# A helical minibinder against a DUF5678 domain protein

The starting design is a 76-residue, four-helix minibinder that sits against a DUF5678 domain-containing protein from Cyanobacteriota.

Target sequence: MTHITSKKMVRRGRIFPELTISPEELAKREAEDEIFYQRCLAIFERVRPQYIESHYGWYIAIEPDSGEYLIDQDRMQSHKRMLEKYPQARHFVFCLNETGTTGTI

Starting design: QTLKEELELLFRVAQLSQRNNADQALEKIKEKRGLSDKEVKFIRYFMYDYVEGYYSDDEKDEYIKNVVEEYDKENN

In silico complex, binder last:
């Protein structure tokens, strides 16, 4: 099996060096990501009991600004449907199970 | 859904969600397509650098094209 790499070579260097993130900017992004995740998690925890038995192992995509969610058996389809409805909004997808996640990373 | 469409969606998810949520999406592509751990590691690293602004949209498109071409050669 051949290596899947681009002709630009992953990890060879940065094309936009002016976009290097300072430690302060990185910490800010991480804090904002945590707030976003907690907003999505709050919605997930509220709605999970309604669906976990009937849709166990399915995926729920949550857009926290609207508070809307959608459920799909296929994870990638849940992402696609959410992006079709809210093309510019952040969303988070949980698995409808006890932890909200599947498998390993 | 082609692998190309899945990877294009993955990169949009990475820009518009959190890194670990995009990582979980990539694991689903891995399972469906039978990608090796090494292949997934390269895609993940490219995805992270793209989100951080280290690659243009054209370079992202070229990368996706190359991944799909290699996949198609192995999975006629």

Binder helices 1 and 2 lie along the target helix carrying R75, M76, H79, K80 and L83. The turn between them reaches target H91, F92 and V93, along with D33 and F36. Binder helices 3 and 4 meet the target's basic N-terminal stretch around V10 and R11, and binder E52 pairs with target R29.

All structures and effects on binding here are a prediction model's presumably reasonable guesses, not measurements. Each design is ranked against the reference, meaning the best design so far, from which it is made.

## Along the target helix from M76 to L83

I29N, in binder helix 2, is predicted to weaken binding greatly. The isoleucine rests against target M76, while the asparagine design has no reliable placement on the target. A polar amide is probably a poor partner for the greasy methionine side chain.

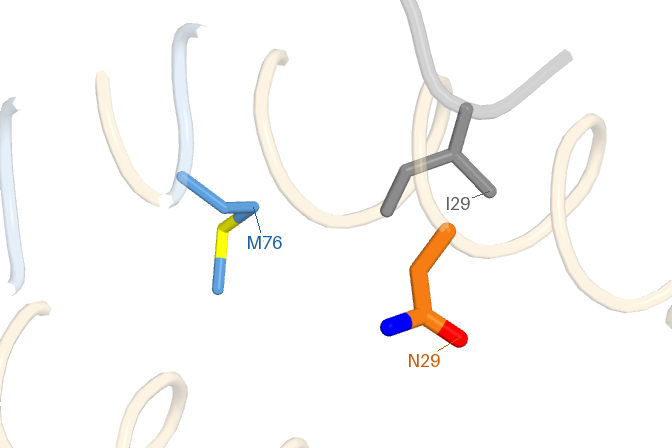
I29N beside target M76, with the old side chain in gray, the new one in orange and target residues in blue. These views use one predicted model apiece and draw its polar contacts as dashes; only those that persist from model to model count as bonds in the text.

With R12E in helix 1, predicted binding is much weaker. Binder R12 leans on target L83, and after the edit the docking becomes uncertain. Arginine's long hydrocarbon stem can cover a leucine, so either the shorter reach or the reversed charge could be responsible.

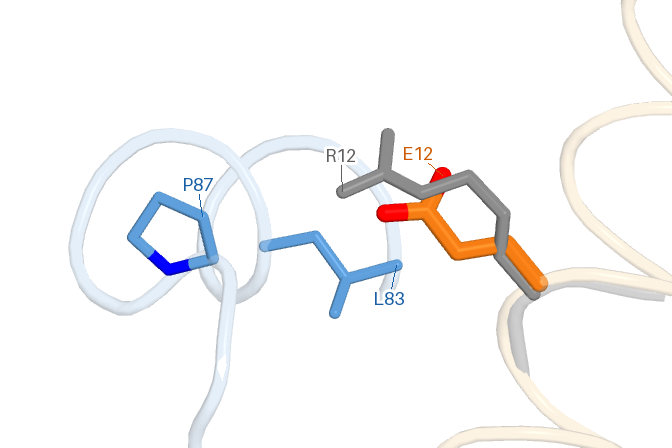
R12E laid onto the reference pose, near target L83 and P87.

L9K, a turn earlier, comes out far behind in the prediction. The leucine nestles among target M76, H79 and K80, whereas the lysine design finds no convincing fit. The likely cost is trading nonpolar packing for a positive charge next to target K80.

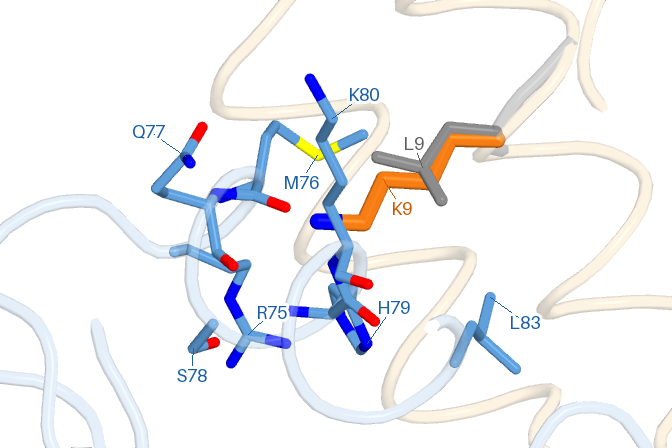
L9K laid onto the reference pose, with target R75 through K80 and L83.

## Binder helices 2 and 3

For A25I/K38L/E52W, computed binding drops sharply. In the reference, binder A25 grazes target R75, M76 and H79, binder K38 has no lasting partner, and binder E52 forms a salt bridge with target R29. The new complex is too uncertain to read. Crowding at position 25 and loss of the bridge are both plausible, but the edits cannot be separated.

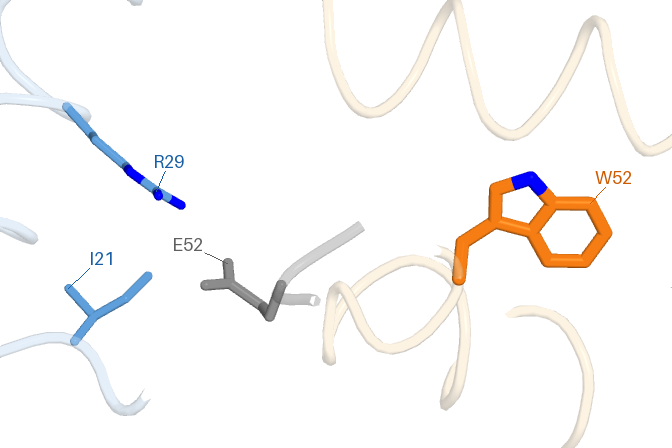
E52W laid onto the reference pose, near target I21 and R29.

K38F, in helix 3, is predicted to weaken binding. The lysine makes no consistent contact with the target, yet the phenylalanine design cannot be placed with confidence. The contacts do not explain this result.

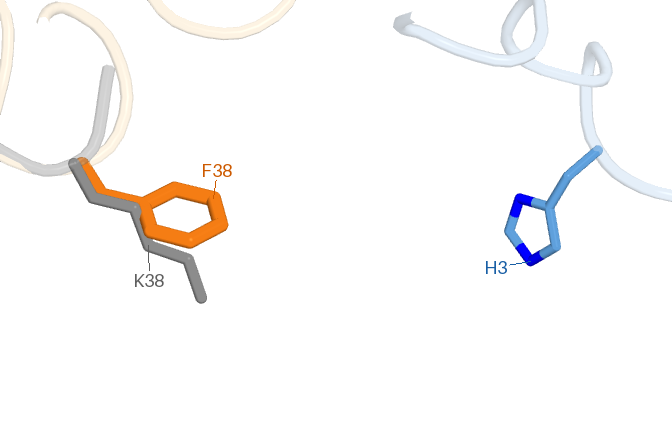
K38F with target H3.

Q24S, in helix 2, leaves predicted binding about the same and is not kept. The glutamine hydrogen-bonds to target R75 and lies against it and T101. Serine retains only the R75 packing, while binder D49 picks up target R11. The hydrogen bond therefore looks dispensable.

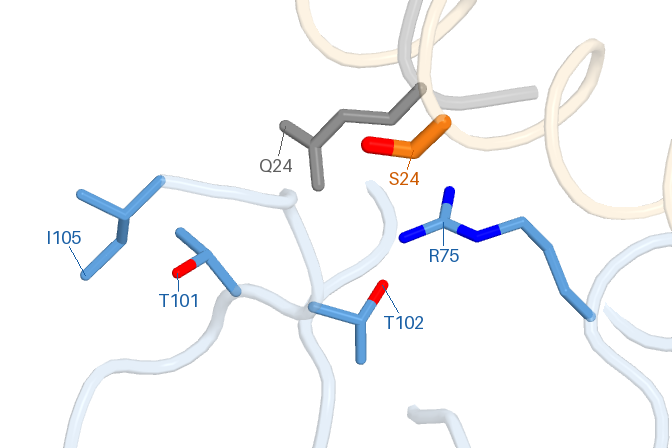
Q24S among target R75, T101, T102 and I105.

With F42D in helix 3, predicted binding is much stronger. The phenylalanine only brushes target T5 and V10, but the aspartate settles against target R11 and forms a salt bridge with it. An acid probably suits this lysine- and arginine-rich stretch better than a ring with little to cover. Elsewhere, binder N20 and N66 gain target F92 and K7 respectively, and binder Q18 loses its packing with target D33. This design becomes the reference.

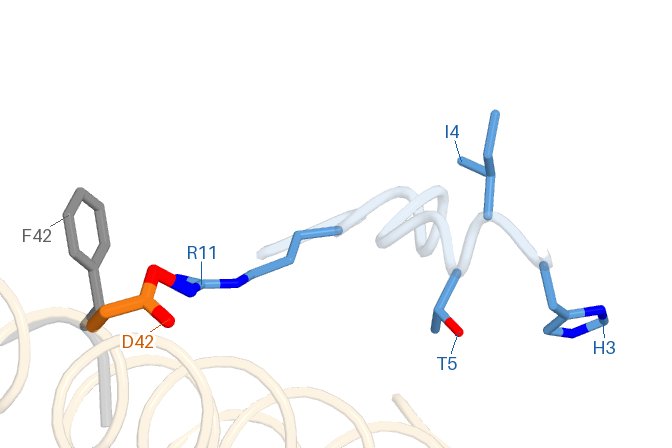
F42D with target H3, I4, T5 and R11.

## Around target Y59, D74 and M76

K28Y, in helix 2, comes out ahead in the prediction. The lysine hydrogen-bonds to target Y59 and lies along R75. Tyrosine spreads over target Y59, D74, R75 and M76 and hydrogen-bonds to D74, suggesting that this patch favors a broad ring with a polar tip.

The binder also shifts. Its Q1 and E6 reach target M76, which puts E6 near the like charge of target D74. Binder L9 leaves target M76 and H79, and binder L16 leaves target L83. The reference now carries K28Y/F42D.

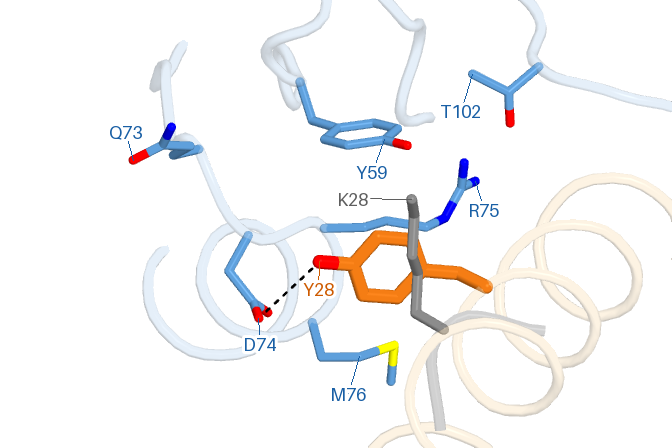
K28Y with target Y59, D74, R75, M76 and their neighbors.

Q1M, at the binder's N-terminus, makes little difference to computed binding, so the reference stays. Both side chains touch target M76 and Q77, and methionine adds K80. Binder R12 gains a hydrogen bond to target Q88, but binder F46 and Y63 lose target M9, so the changes may cancel.

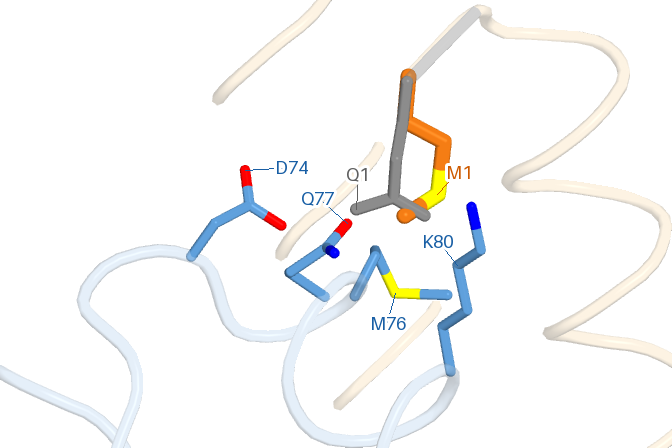
Q1M near target D74, M76, Q77 and K80.

Computed binding goes down with I29W. Tryptophan still meets target M76, but the packing around it rearranges: binder L9 and L10 move onto that methionine as binder Q1 and A25 come off it. Taken with I29N, this suggests that position 29 needs moderate size as well as nonpolar character.

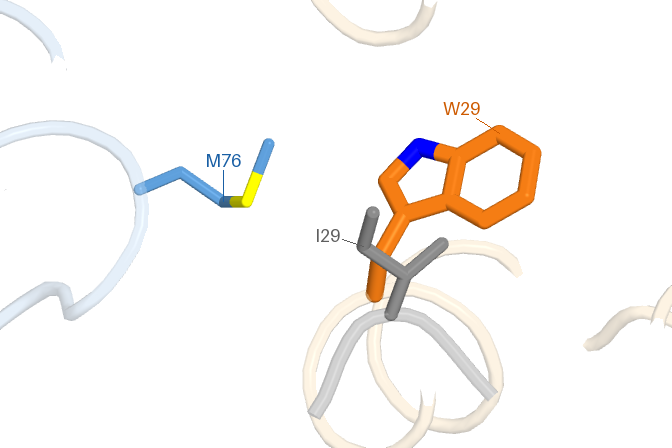
I29W beside target M76.

A25L/R44K/E59D falls behind in the prediction. In helix 2, leucine extends the alanine's contact with target M76 to R75 and H79, and binder Q24 replaces binder N21 in hydrogen-bonding to R75. Position 44 stays off the interface, while the shorter acid at 59, in helix 4, loses target M9. Either the extra bulk or that lost contact could be the cause.

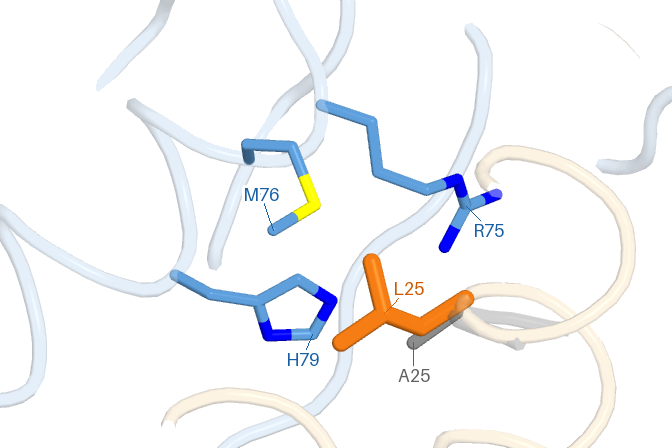
A25L facing target R75, M76 and H79.

Q24D comes out about level in the prediction and is not carried forward. In this reference, the glutamine only skims target R75, F92, V93 and T101. Aspartate skims R75 without forming a salt bridge, a reminder that nearby opposite charges do not necessarily pair.

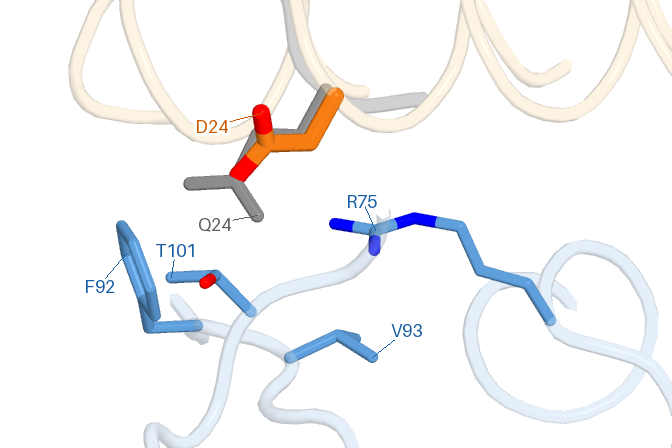
Q24D near target R75, F92, V93 and T101.

E6W/R12I/Y28N is predicted to weaken binding by a large margin. Binder W6 keeps the contact with target M76 while removing the acid near D74, and binder I12 still covers target L83. Asparagine at 28 holds only target R75, giving up Y59, M76 and D74, hydrogen bond included. That is the most visible loss, though the other edits may contribute.

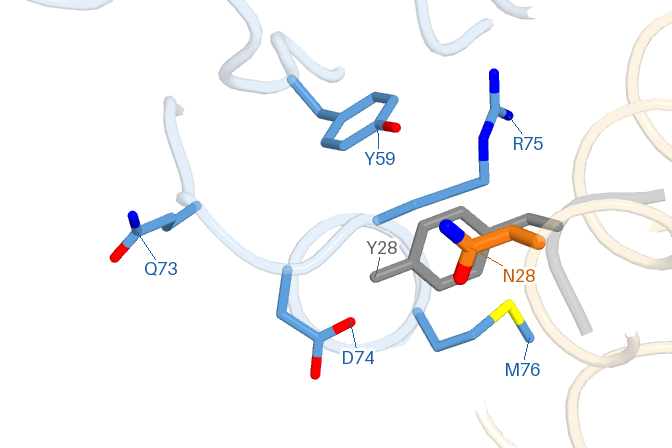
Y28N with target Y59 and Q73 through M76.

With Y28L alone, predicted binding is much weaker. Leucine also retains only target R75, and binder L9 and L16 return to their starting contacts without making up the difference. This design isolates position 28, where being hydrophobic is apparently not enough. Tyrosine's ring, its hydroxyl or both seem to matter.

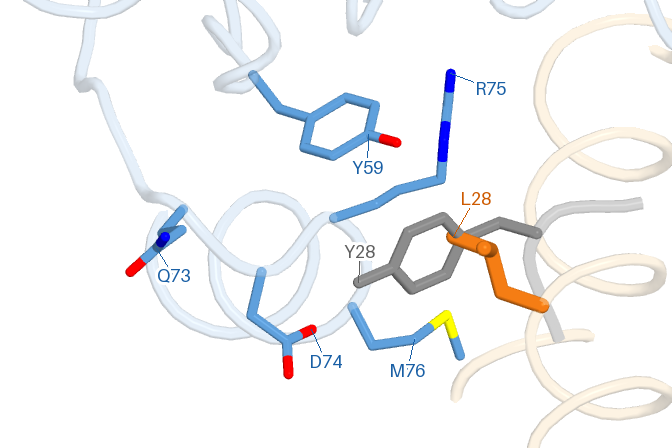
Y28L with target Y59 and Q73 through M76.

## The target's N-terminal stretch and the F92 patch

Y45E/Y54N/N66H leaves computed binding essentially unchanged, and the reference stands. Binder position 45 has no persistent contact before or after. Loop position 54 trades glancing contacts with target R12, E18 and T20 for a similar touch on R14. Binder H66, in helix 4, gains target M9 as binder F46 loses it. These positions seem tolerant, at least in this combination.

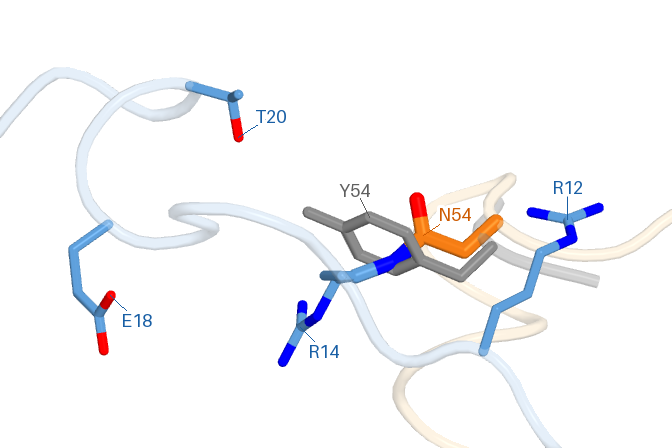
Y54N near target R12, R14, E18 and T20.

Q1M/Q18I/N20R is predicted to strengthen binding. Binder M1 again adds target K80. In the loop after helix 1, isoleucine keeps the glutamine's contacts with target D33 and F92 and adds F36. At the start of helix 2, where asparagine hardly reaches target F92, arginine lies against Y37 and F92 and forms a salt bridge with E34.

A nonpolar side chain and a long cation make chemical sense on an aromatic patch with an acidic rim. Since Q1M alone changes little, the gain probably comes from Q18I, N20R or both. All three edits enter the reference.

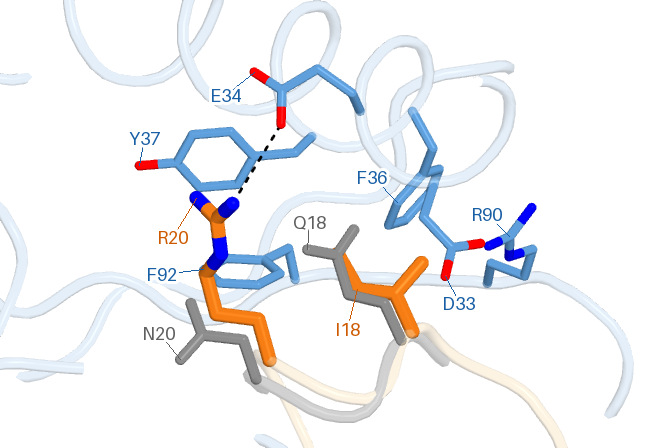
Q18I and N20R with target D33, E34, F36, Y37, R90 and F92.

## Near target R29 and D74

R19K/Y28L/E52D lowers computed binding. Lysine at 19, in helix 2, no longer sits near the like charge of target R29. Aspartate at 52 keeps the bridge to R29 but loses target P17. Leucine at 28 again touches only target R75, and its earlier result makes it the likeliest cause, although the drop is smaller here. New hydrogen bonds from binder N21 and Q24 to target R75 may soften it.

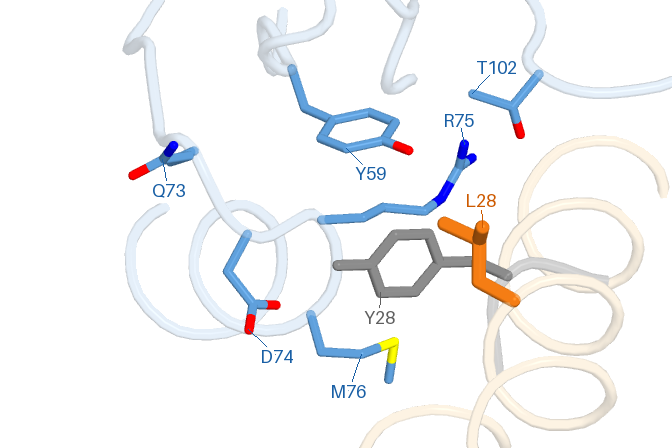
Y28L with target Y59, Q73 through M76, and T102.

For E6S/F46L/E74I, predicted binding holds about steady, and the edits are not kept. Serine at 6 removes the acid near target D74 but also most of the contact with M76. Leucine at 46, in helix 3, lets go of target M9, binder position 74 stays out of contact, and the pose moves. Reduced repulsion may offset reduced packing.

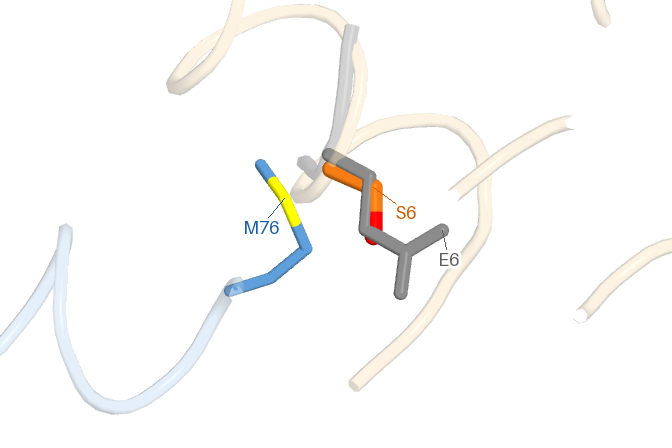
E6S beside target M76.

R19E/Y63F/E74R roughly ties with the reference in the prediction and does not replace it. Glutamate at 19 removes the positive charge near target R29 without pairing with it. In helix 4, phenylalanine at 63 loses the tyrosine's contact with target M9, and binder position 74 again has no steady partner. Relieving a like-charge pair brings no net gain in this combination either.

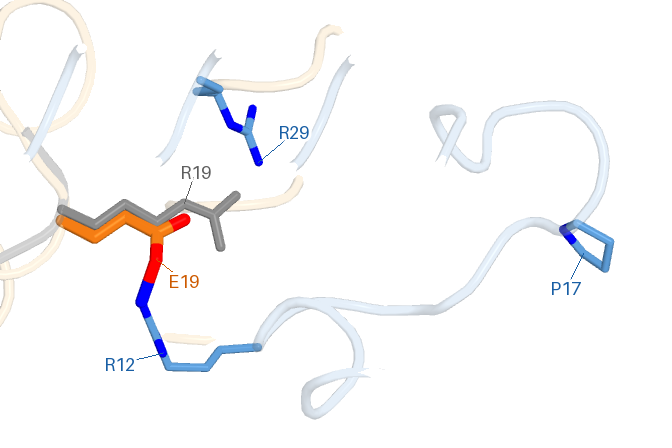
R19E near target R12, P17 and R29.

## The whole interface

The top-ranked design of the series carries Q1M/Q18I/N20R/K28Y/F42D. Its predicted binding is much stronger than that of the start, and its interface is modelled with confidence.

Final design: MTLKEELELLFRVAQLSIRRNADQALEYIKEKRGLSDKEVKDIRYFMYDYVEGYYSDDEKDEYIKNVVEEYDKENN

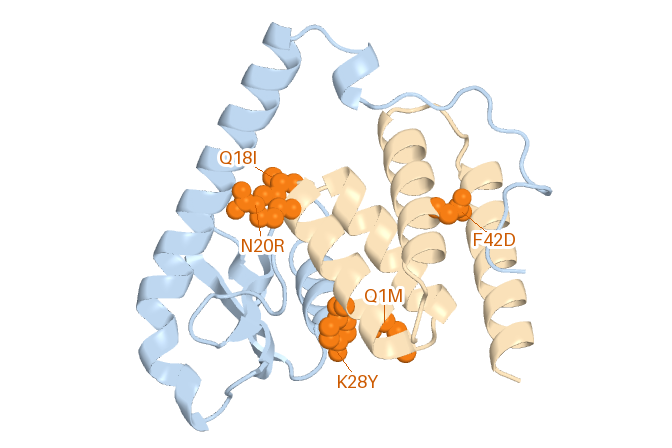
The final complex, with the target in pale blue, the binder in pale orange and side chains that differ from the start as orange spheres.

The predictions favor a binder that covers the target from D74 to L83 with well-sized, largely nonpolar surfaces. That means tyrosine at binder position 28, spanning target Y59 and D74 through M76, isoleucine at 29 against target M76, and leucine at 9 and arginine at 12 along target K80 and L83. Alanine is the safer choice at 25, although larger residues there appear only alongside other edits.

Around target F92, the predictions favor a nonpolar residue at binder position 18 together with an arginine at 20 that reaches target E34. Binder S17 and N21 hydrogen-bond to the target backbone nearby, but no edit tests their importance.

Facing the target's basic N-terminal stretch, aspartate is strongly favored over phenylalanine at binder position 42. In the final model, binder D49 rather than D42 bridges to target R11, while binder E52 and E59 pair with target R29 and R12. The preference may therefore be for an acidic face more than for one particular pair.

The predictions argue against lysine at binder position 9, glutamate at 12, a polar or very bulky residue at 29, giving up the tyrosine at 28 and, for unclear reasons, phenylalanine at 38. Edits at 1 and 24 change predicted binding little, so an added or lost contact is not enough by itself to judge a design.